# Nanobody recognition of a VRR-NUC domain-containing protein

Target, a VRR-NUC domain-containing protein: MAAEKKFENEIKKFLSDLPHTWFFKYWAGPYSKSGIPDIIACVDGHFVGIEVKAPNGKPSELQKRNVRLIQECRGLGYILYPKDFEQFKKDMWELLNG

Starting nanobody, numbered sequentially along the chain: QVQLQESGGGLVQAGGSLRLSCAASGSISSNNAMGWYRQAPGKEREFVAAILGSEFTFYADSVKGRFTISRDNAKNTVYLQMNSLKPEDTAVYYCAVLRPRRGGSSYWGQGTQVTVSS

Modelled complex:
């Protein structure tokens, strides 16, 4: 929990520095669709959904399904662990520097 | 609107070091992200390193641990310290400012040649 929140804050700080990027933390209510990624972003017109995980976190089947569906719609869906953050940053940089 | 001037390239023996500089002028701020790319003959231009306005840095795997990007915001200058150079680092190195204007493109320098002899 503390590690996941710390990592989430790092991701949000990074996204805040990117040009042409808009994002928000998704907060589900009791009637909301389940398994929606924690952070939703538009990066230079691309839909980016990020499910944030602590190093030992396990995504639910619903979280995995939503990330896959985003990818099938030509969006960028991530289940993102701290070890993946470096590559995620490069991906966003390459998206913007196209 | 934004002009970039690279310097510091040259010929160096393997294992040596070089420091590249990129001075930015024009419509640019310390919040703009800047980075380095390189292009070897016959290869596509590849990402080397970037530094964001918040001073987050990140690197291509091939240079991590050997290269360090840094920034002097007072001079609008970004640096690339290149240590433990290898012949495969031989390339033209380009400085870039990542899309500093809404709706605009990135800006690129003219490049500086780095040649690493074995």
């Amino acid at each position: 929990m503390a590690a996941e929140k710390k990592f989430e804050n790092e991701i949000k700080k990074f996204l805040s520095d990117l040009p042409h990027t808009w994002f928000f933390k998704y907060w589900a209510g009791p009637y909301s669709k389940s398994g929606i990624p924690d952070i939703i972003a538009c990066v230079d017109g691309h839909f980016v959904g990020i499910e944030v995980k602590a190093p030992n976190g396990k995504p639910s089947e619903l979280q995995k399904r939503n990330v896959r569906l985003i990818q099938e719609c030509r969006g960028l869906g991530y289940i993102l662990y701290p070890k993946d953050f470096e590559q995620f940053k490069k991906d966003m940089w390459e998206l913007l520097n196209g | 609107q934004v002009q970039l001037q690279e310097s510091g390239g040259g010929l160096v023996q393997a294992g040596g070091s070089l420091r590249l500089s990129c001075a930015a002028s024009g419509s640019i701020s310390s919040n703009n992200a800047m980075g380095w790319y390189r292009q070897a003959p016959g290869k596509e231009r590849e990402f080397v390193a970037a530094i964001l306005g918040s001073e987050f840095t990140f690197y291509a795997d091939s240079v991590k641990g050997r290269f360090t990007i840094s920034r002097d915001n007072a001079k609008n200058t970004v640096y690339l310290q290149m240590n433990s150079l290898k012949p495969e680092d031989t390339a033209v190195y380009y400085c870039a400012v990542l899309r500093p204007r809404r709706g605009g493109s990135s800006y690129w320098g003219q490049g500086t040649q780095v040649t690493v002899s074995s």

All structures and binding effects described here were inferred by computation, and none was observed experimentally.

## 1. L98F

Versus the parent sequence, the L98F variant was predicted to be a much weaker binder. L98, in the nanobody's CDR3, had rested against target P19, W93, L96 and N97. No reliable complex emerged with phenylalanine, whose rigid ring may have been too bulky for this spot.

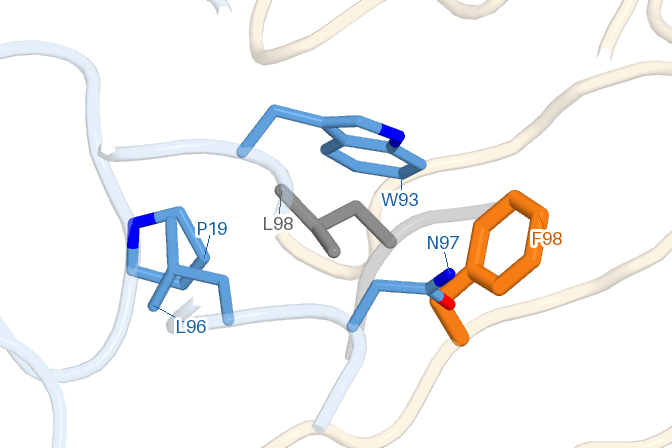
L98F beside target P19, W93, L96 and N97, with the old side chain gray, the new one orange and target residues blue. Only one of the repeated predictions is pictured each time, with dashes for its possible hydrogen bonds; the text follows the consensus of the predictions, so the two can differ.

## 2. T57G

The short version for T57G was that binding would likely be worse. T57 in CDR2 had only grazed target E86 and K89, and the variant's placement was uncertain. Such slight contact did not explain the loss, although glycine may have made the loop too flexible.

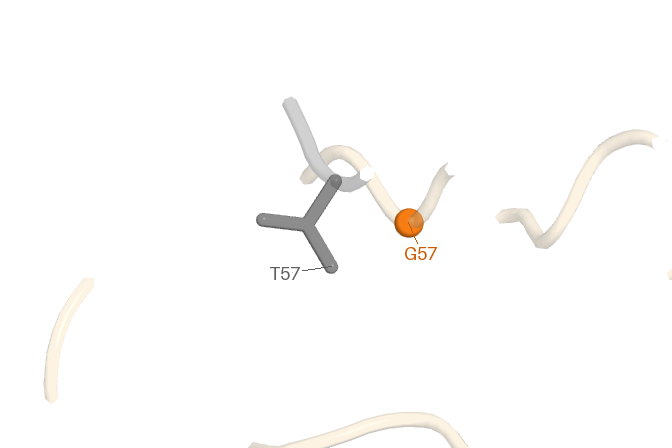
T57G, with no target residue near enough to be drawn.

## 3. L52N

With L52N, binding to the target was likely to be far poorer. L52 in CDR2 had lain against target F14, D17, L18 and W93, a mostly hydrophobic patch. Asparagine gave no dependable binding mode, plausibly because burying its amide there would cost hydrogen bonds to water.

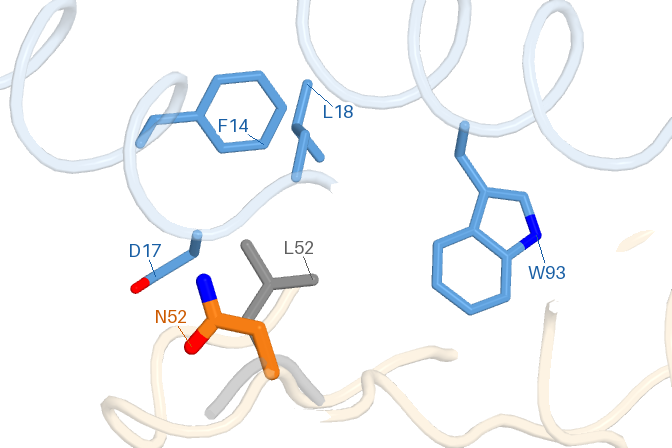
L52N, superimposed on the parent's pose, with target F14, D17, L18 and W93.

## 4. G103L

Adding G103L to the binder was expected to weaken binding. This CDR3 glycine had been at the fringe of the interface, just brushing target H20, and the leucine variant could not be placed with confidence. The contacts offered no explanation, but the loop may have needed glycine's backbone freedom.

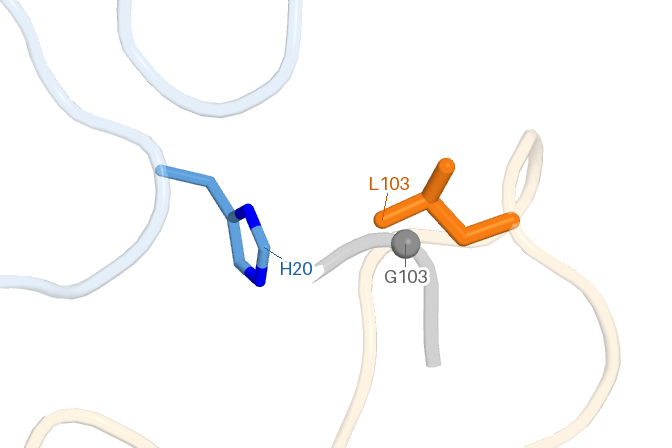
G103L near target H20.

## 5. S54Y and R102Y

The predicted affinity conferred by S54Y and R102Y trailed far behind that of the parent sequence. S54 in CDR2 had hydrogen-bonded to target D17 through both backbone and side chain, while R102 in CDR3 had leaned on target H20. The variant's geometry remained unresolved. Either tyrosine could have disturbed the fit, and their effects could not be separated.

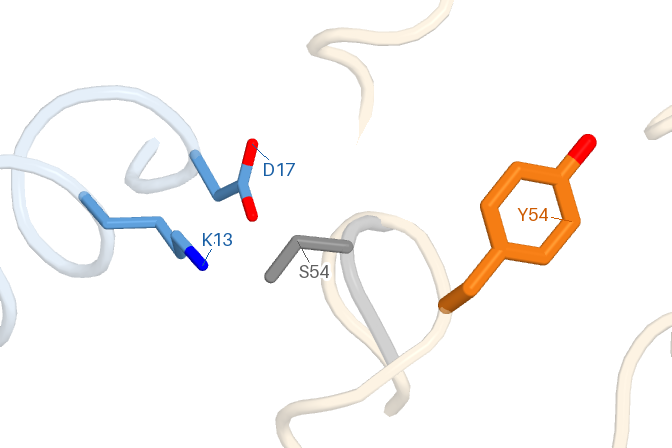
S54Y with target K13 and D17.

## 6. R99M

In the R99M variant, modelled recognition of the target was much poorer than in the parent sequence. R99 in CDR3 had formed a salt bridge with target D44 and touched H20 and L96. Methionine, which yielded no trustworthy complex, offered a long side chain without the charge, suggesting that the ion pair mattered.

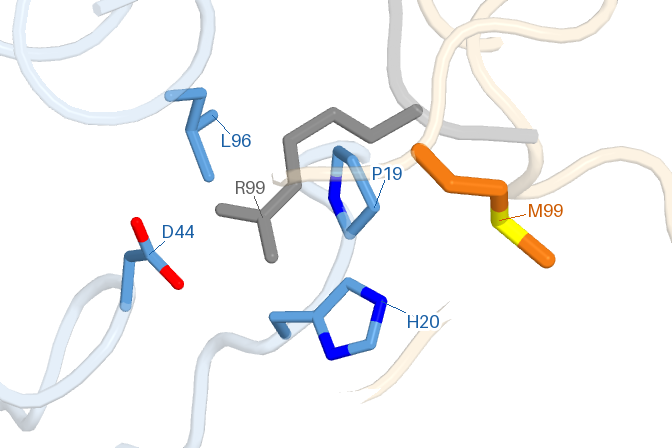
R99M with target P19, H20, D44 and L96.

## 7. A50L

Versus the parent sequence, the A50L variant was probably a far weaker binder. The methyl group of A50 in CDR2 had sat against target W93. Leucine left the binding mode undefined. Although hydrophobic, it presumably needed room already taken by the tryptophan ring.

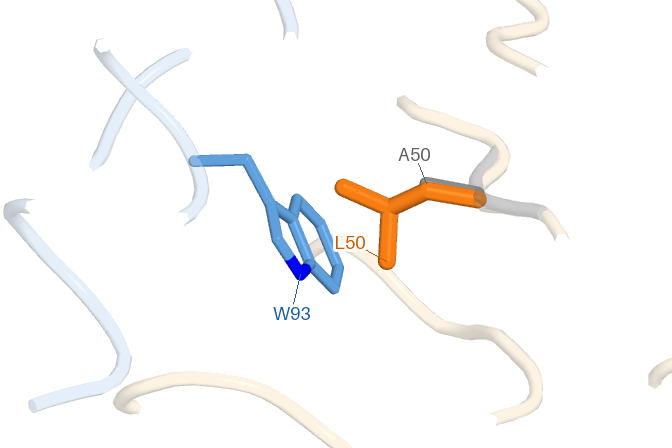
A50L, overlaid on the parent's pose, with target W93.

## 8. L98I

For L98I, the prediction was essentially no change in binding. Of leucine's target partners, P19, W93, L96 and N97, isoleucine kept only W93, and the nanobody shifted. Binder A33 and Y37 lost their hold on W93, but A33 reached target P19 and binder F56 reached target D17 and K89. These changes apparently balanced, and the parent sequence was retained.

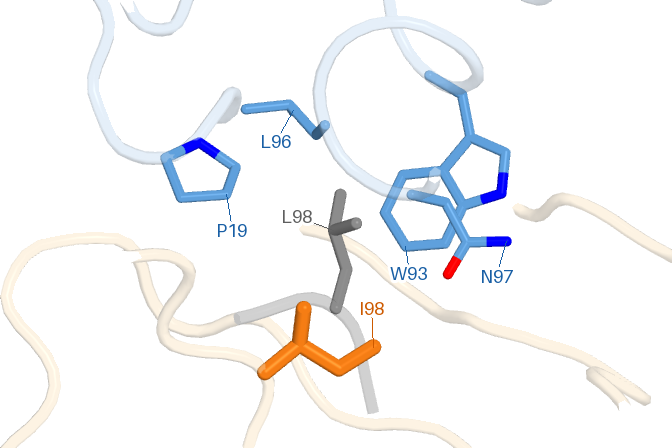
L98I with target P19, W93, L96 and N97.

## 9. F58L and R99S

With F58L and R99S together, binding was likely to be poorer. F58 in CDR2 had covered target K89, K90 and W93, and binder R99 had paired with target D44. No convincing complex was obtained. Serine could not supply the salt bridge, which may have accounted for the decline, but the leucine's share was unknown.

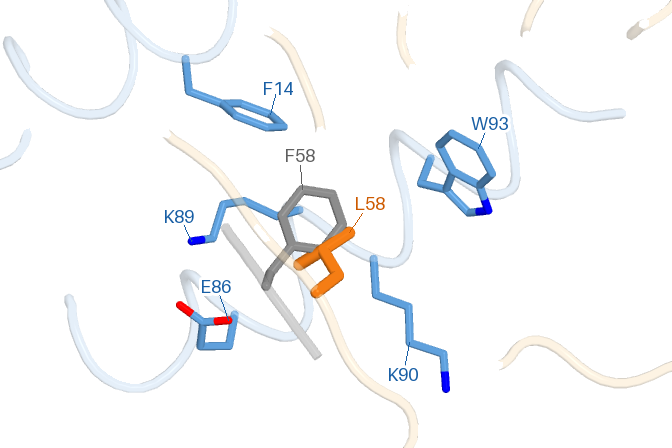
F58L with target F14, E86, K89, K90 and W93.

## 10. R99N

Introducing R99N was expected to make binding weaker. Asparagine was shorter than arginine and uncharged, ill suited to replacing its contacts with target D44, H20 and L96, and the variant's position was uncertain. Like methionine and serine before it, it pointed to a need for positive charge opposite D44.

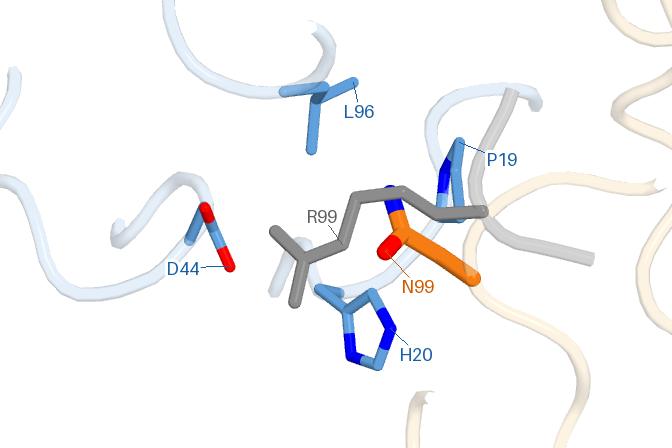
R99N with target P19, H20, D44 and L96.

## 11. L52H

The computed affinity conferred by L52H fell far below that of the parent sequence. Histidine gave no reliable arrangement where leucine had met target F14, D17, L18 and W93. As with asparagine, polar atoms were probably unwelcome on this oily surface.

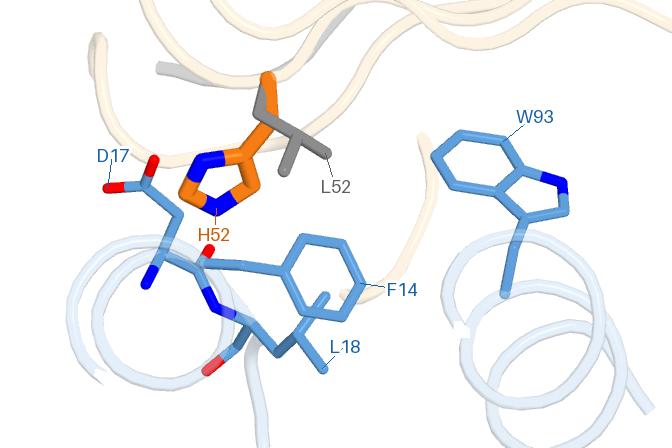
L52H, superimposed on the parent's pose, with target F14, D17, L18 and W93.

## 12. L52F

In the L52F variant, predicted recognition of the target improved over the parent sequence. Phenylalanine kept target F14, L18 and W93, gave up D17 and added K89 and L96. Its large nonpolar ring seemed to fill the patch better than leucine, without the polarity of asparagine or histidine.

Elsewhere, binder A33, F56 and F58 gained contacts with target P19, F85 and E86, respectively. Hydrogen bonds were lost from binder S54 to target D17 and from the binder's Y59 backbone to target K90. This design became the parent sequence.

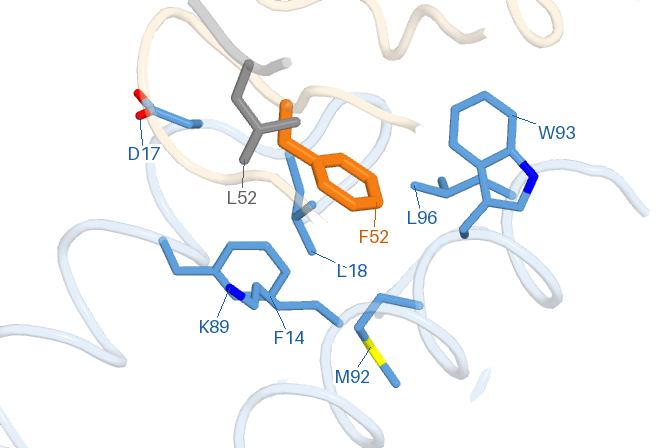
L52F with target F14, D17, L18, K89, M92, W93 and L96.

## 13. L98F

Versus the new parent sequence, the L98F variant was probably the weaker binder. Phenylalanine added target P19 to leucine's contacts with W93, L96 and N97, and other gains included a salt bridge from binder D61 to target K90. However, binder A33 lost P19, and framework Y37 lost both its hydrogen bond and its packing with W93. The larger ring may have won its own contact at its neighbors' expense.

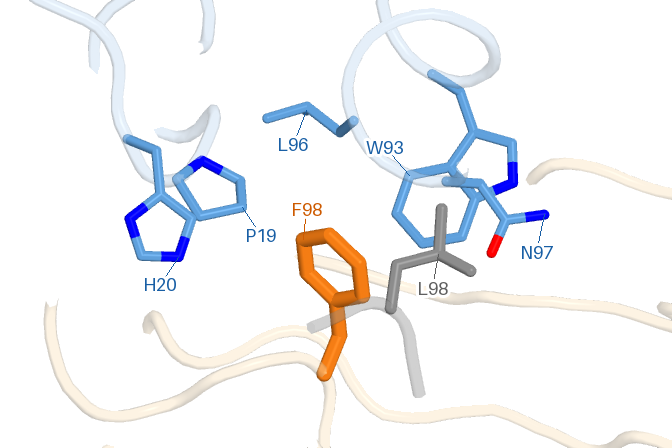
L98F with target P19, H20, W93, L96 and N97.

## 14. L98T and R102F

The short version for L98T with R102F was likely worse binding. T98 retained the contacts with target W93, L96 and N97. R102 had scarcely reached target H20, whereas F102 lay against D44. Binder S106 gained a hydrogen bond to target N97, and binder A33 lost target P19. A hydroxyl near hydrophobic residues or a phenyl ring beside a carboxylate could each have been costly.

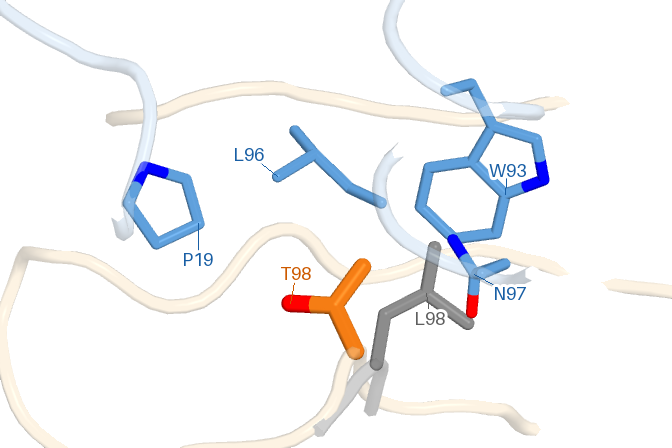
L98T with target P19, W93, L96 and N97.

## 15. A50V and R102N

If A50V and R102N were both made, binding was likely to be far poorer. No credible complex was found. Binder R102 had made only marginal contact with target H20, whereas A50 directly adjoined target W93. Crowding by valine would agree with the A50L result, though this design did not isolate it.

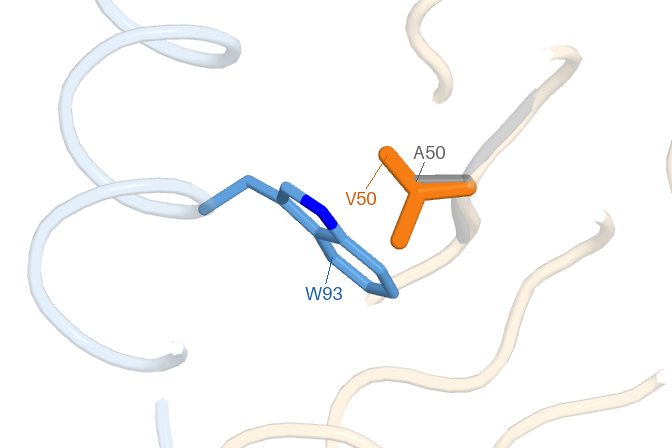
A50V, overlaid on the parent's pose, with target W93.

## 16. F58T

Adding F58T to the binder was expected to make binding tighter. Phenylalanine had contacted target E86, K89, K90 and W93. Threonine relinquished W93, stayed against both lysines and hydrogen-bonded to the backbone and side chain of E86. Target K90 also gained a hydrogen bond from the binder's Y59 backbone and a salt bridge with binder D61.

A small hydroxyl-bearing residue evidently suited this charged stretch of helix, offering bonds that neither phenylalanine nor leucine could make. F58T joined L52F in the parent sequence.

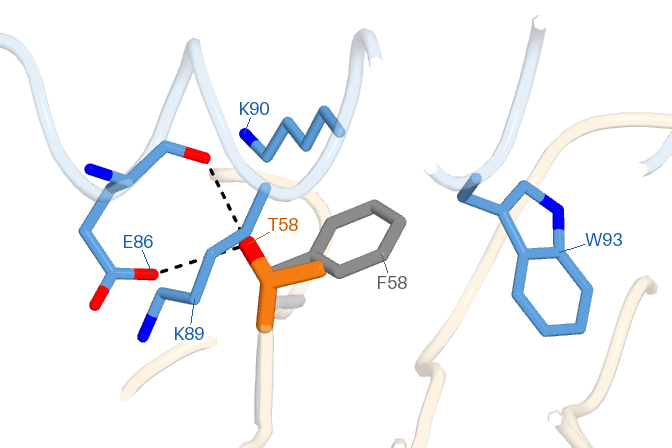
F58T with target E86, K89, K90 and W93.

## 17. A50R

The predicted affinity conferred by A50R lagged far behind that of the parent sequence. Arginine gave no dependable fit where alanine had touched target W93. It brought positive charge toward target K89 and K90, but the simplest inference, shared with leucine and valine, was lack of space.

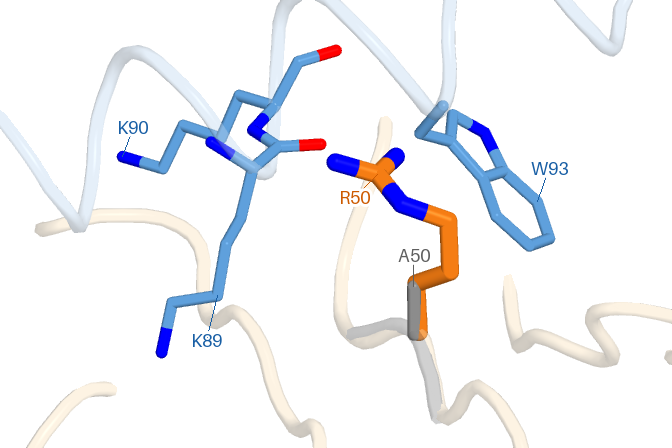
A50R, superimposed on the parent's pose, with target K89, K90 and W93.

## 18. A33P and L98A

In the variant carrying A33P and L98A, modelled recognition of the target was better than in the parent sequence. P33 in CDR1 kept alanine's contacts with target P19 and W93, and A98 kept leucine's with W93, L96 and N97. Binder A96 now touched W93, binder F47 met target K90, and binder K64 formed a salt bridge with target E86. The bonds from binder Y59 and D61 to K90 disappeared.

Proline may have stiffened its loop, and alanine may have allowed a closer approach, but neither could be credited alone. Both replacements were kept.

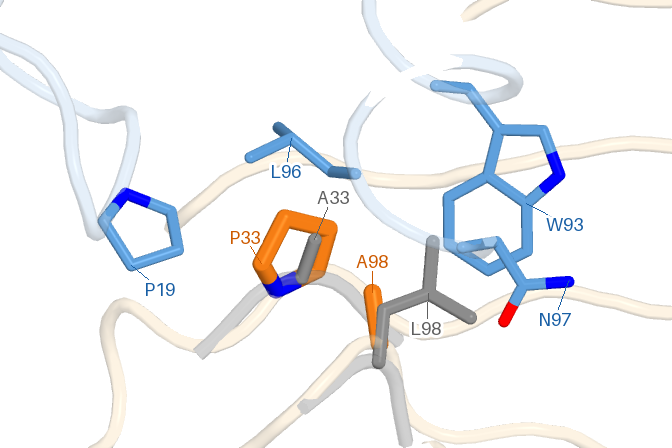
L98A and A33P with target P19, W93, L96 and N97.

## What the target asked of a binder

The best design combined A33P, L52F, F58T and L98A, and was predicted to bind far better than the starting nanobody.

Final sequence: QVQLQESGGGLVQAGGSLRLSCAASGSISSNNPMGWYRQAPGKEREFVAAIFGSEFTTYADSVKGRFTISRDNAKNTVYLQMNSLKPEDTAVYYCAVARPRRGGSSYWGQGTQVTVSS

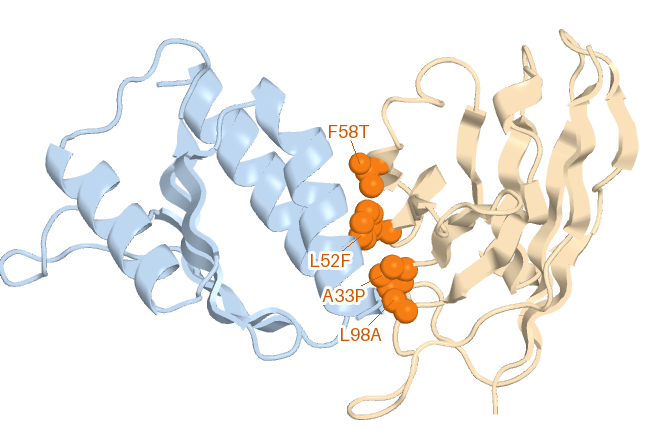
The final complex, with the target pale blue, the binder pale orange and side chains that differ from the start shown as orange spheres.

The modelled interface centered on target W93, enclosed by binder P33, Y37, F47, A50, F52, A96 and A98. The predictions favored alanine at binder position 50 and a large nonpolar ring at 52, facing target F14 and L18. Alanine at 98 was favored in combination with proline at 33. Alongside this core, binder F56 lay against target F14, F85 and their charged neighbors.

At the rim, the predictions favored complementary polar groups: threonine at binder position 58 for target E86, and arginine at 99 for target D44. Salt bridges from binder E55 to target K13 and from binder K64 to target E86 completed the modelled rim, along with hydrogen bonds from binder Y37 and S106 to target N97.

The predictions argued against larger side chains at binder position 50, polar ones at 52, phenylalanine at 98 and loss of the charge at 99. They also disfavored glycine at 57 and leucine at 103, even though the original residues there had made little contact with the target.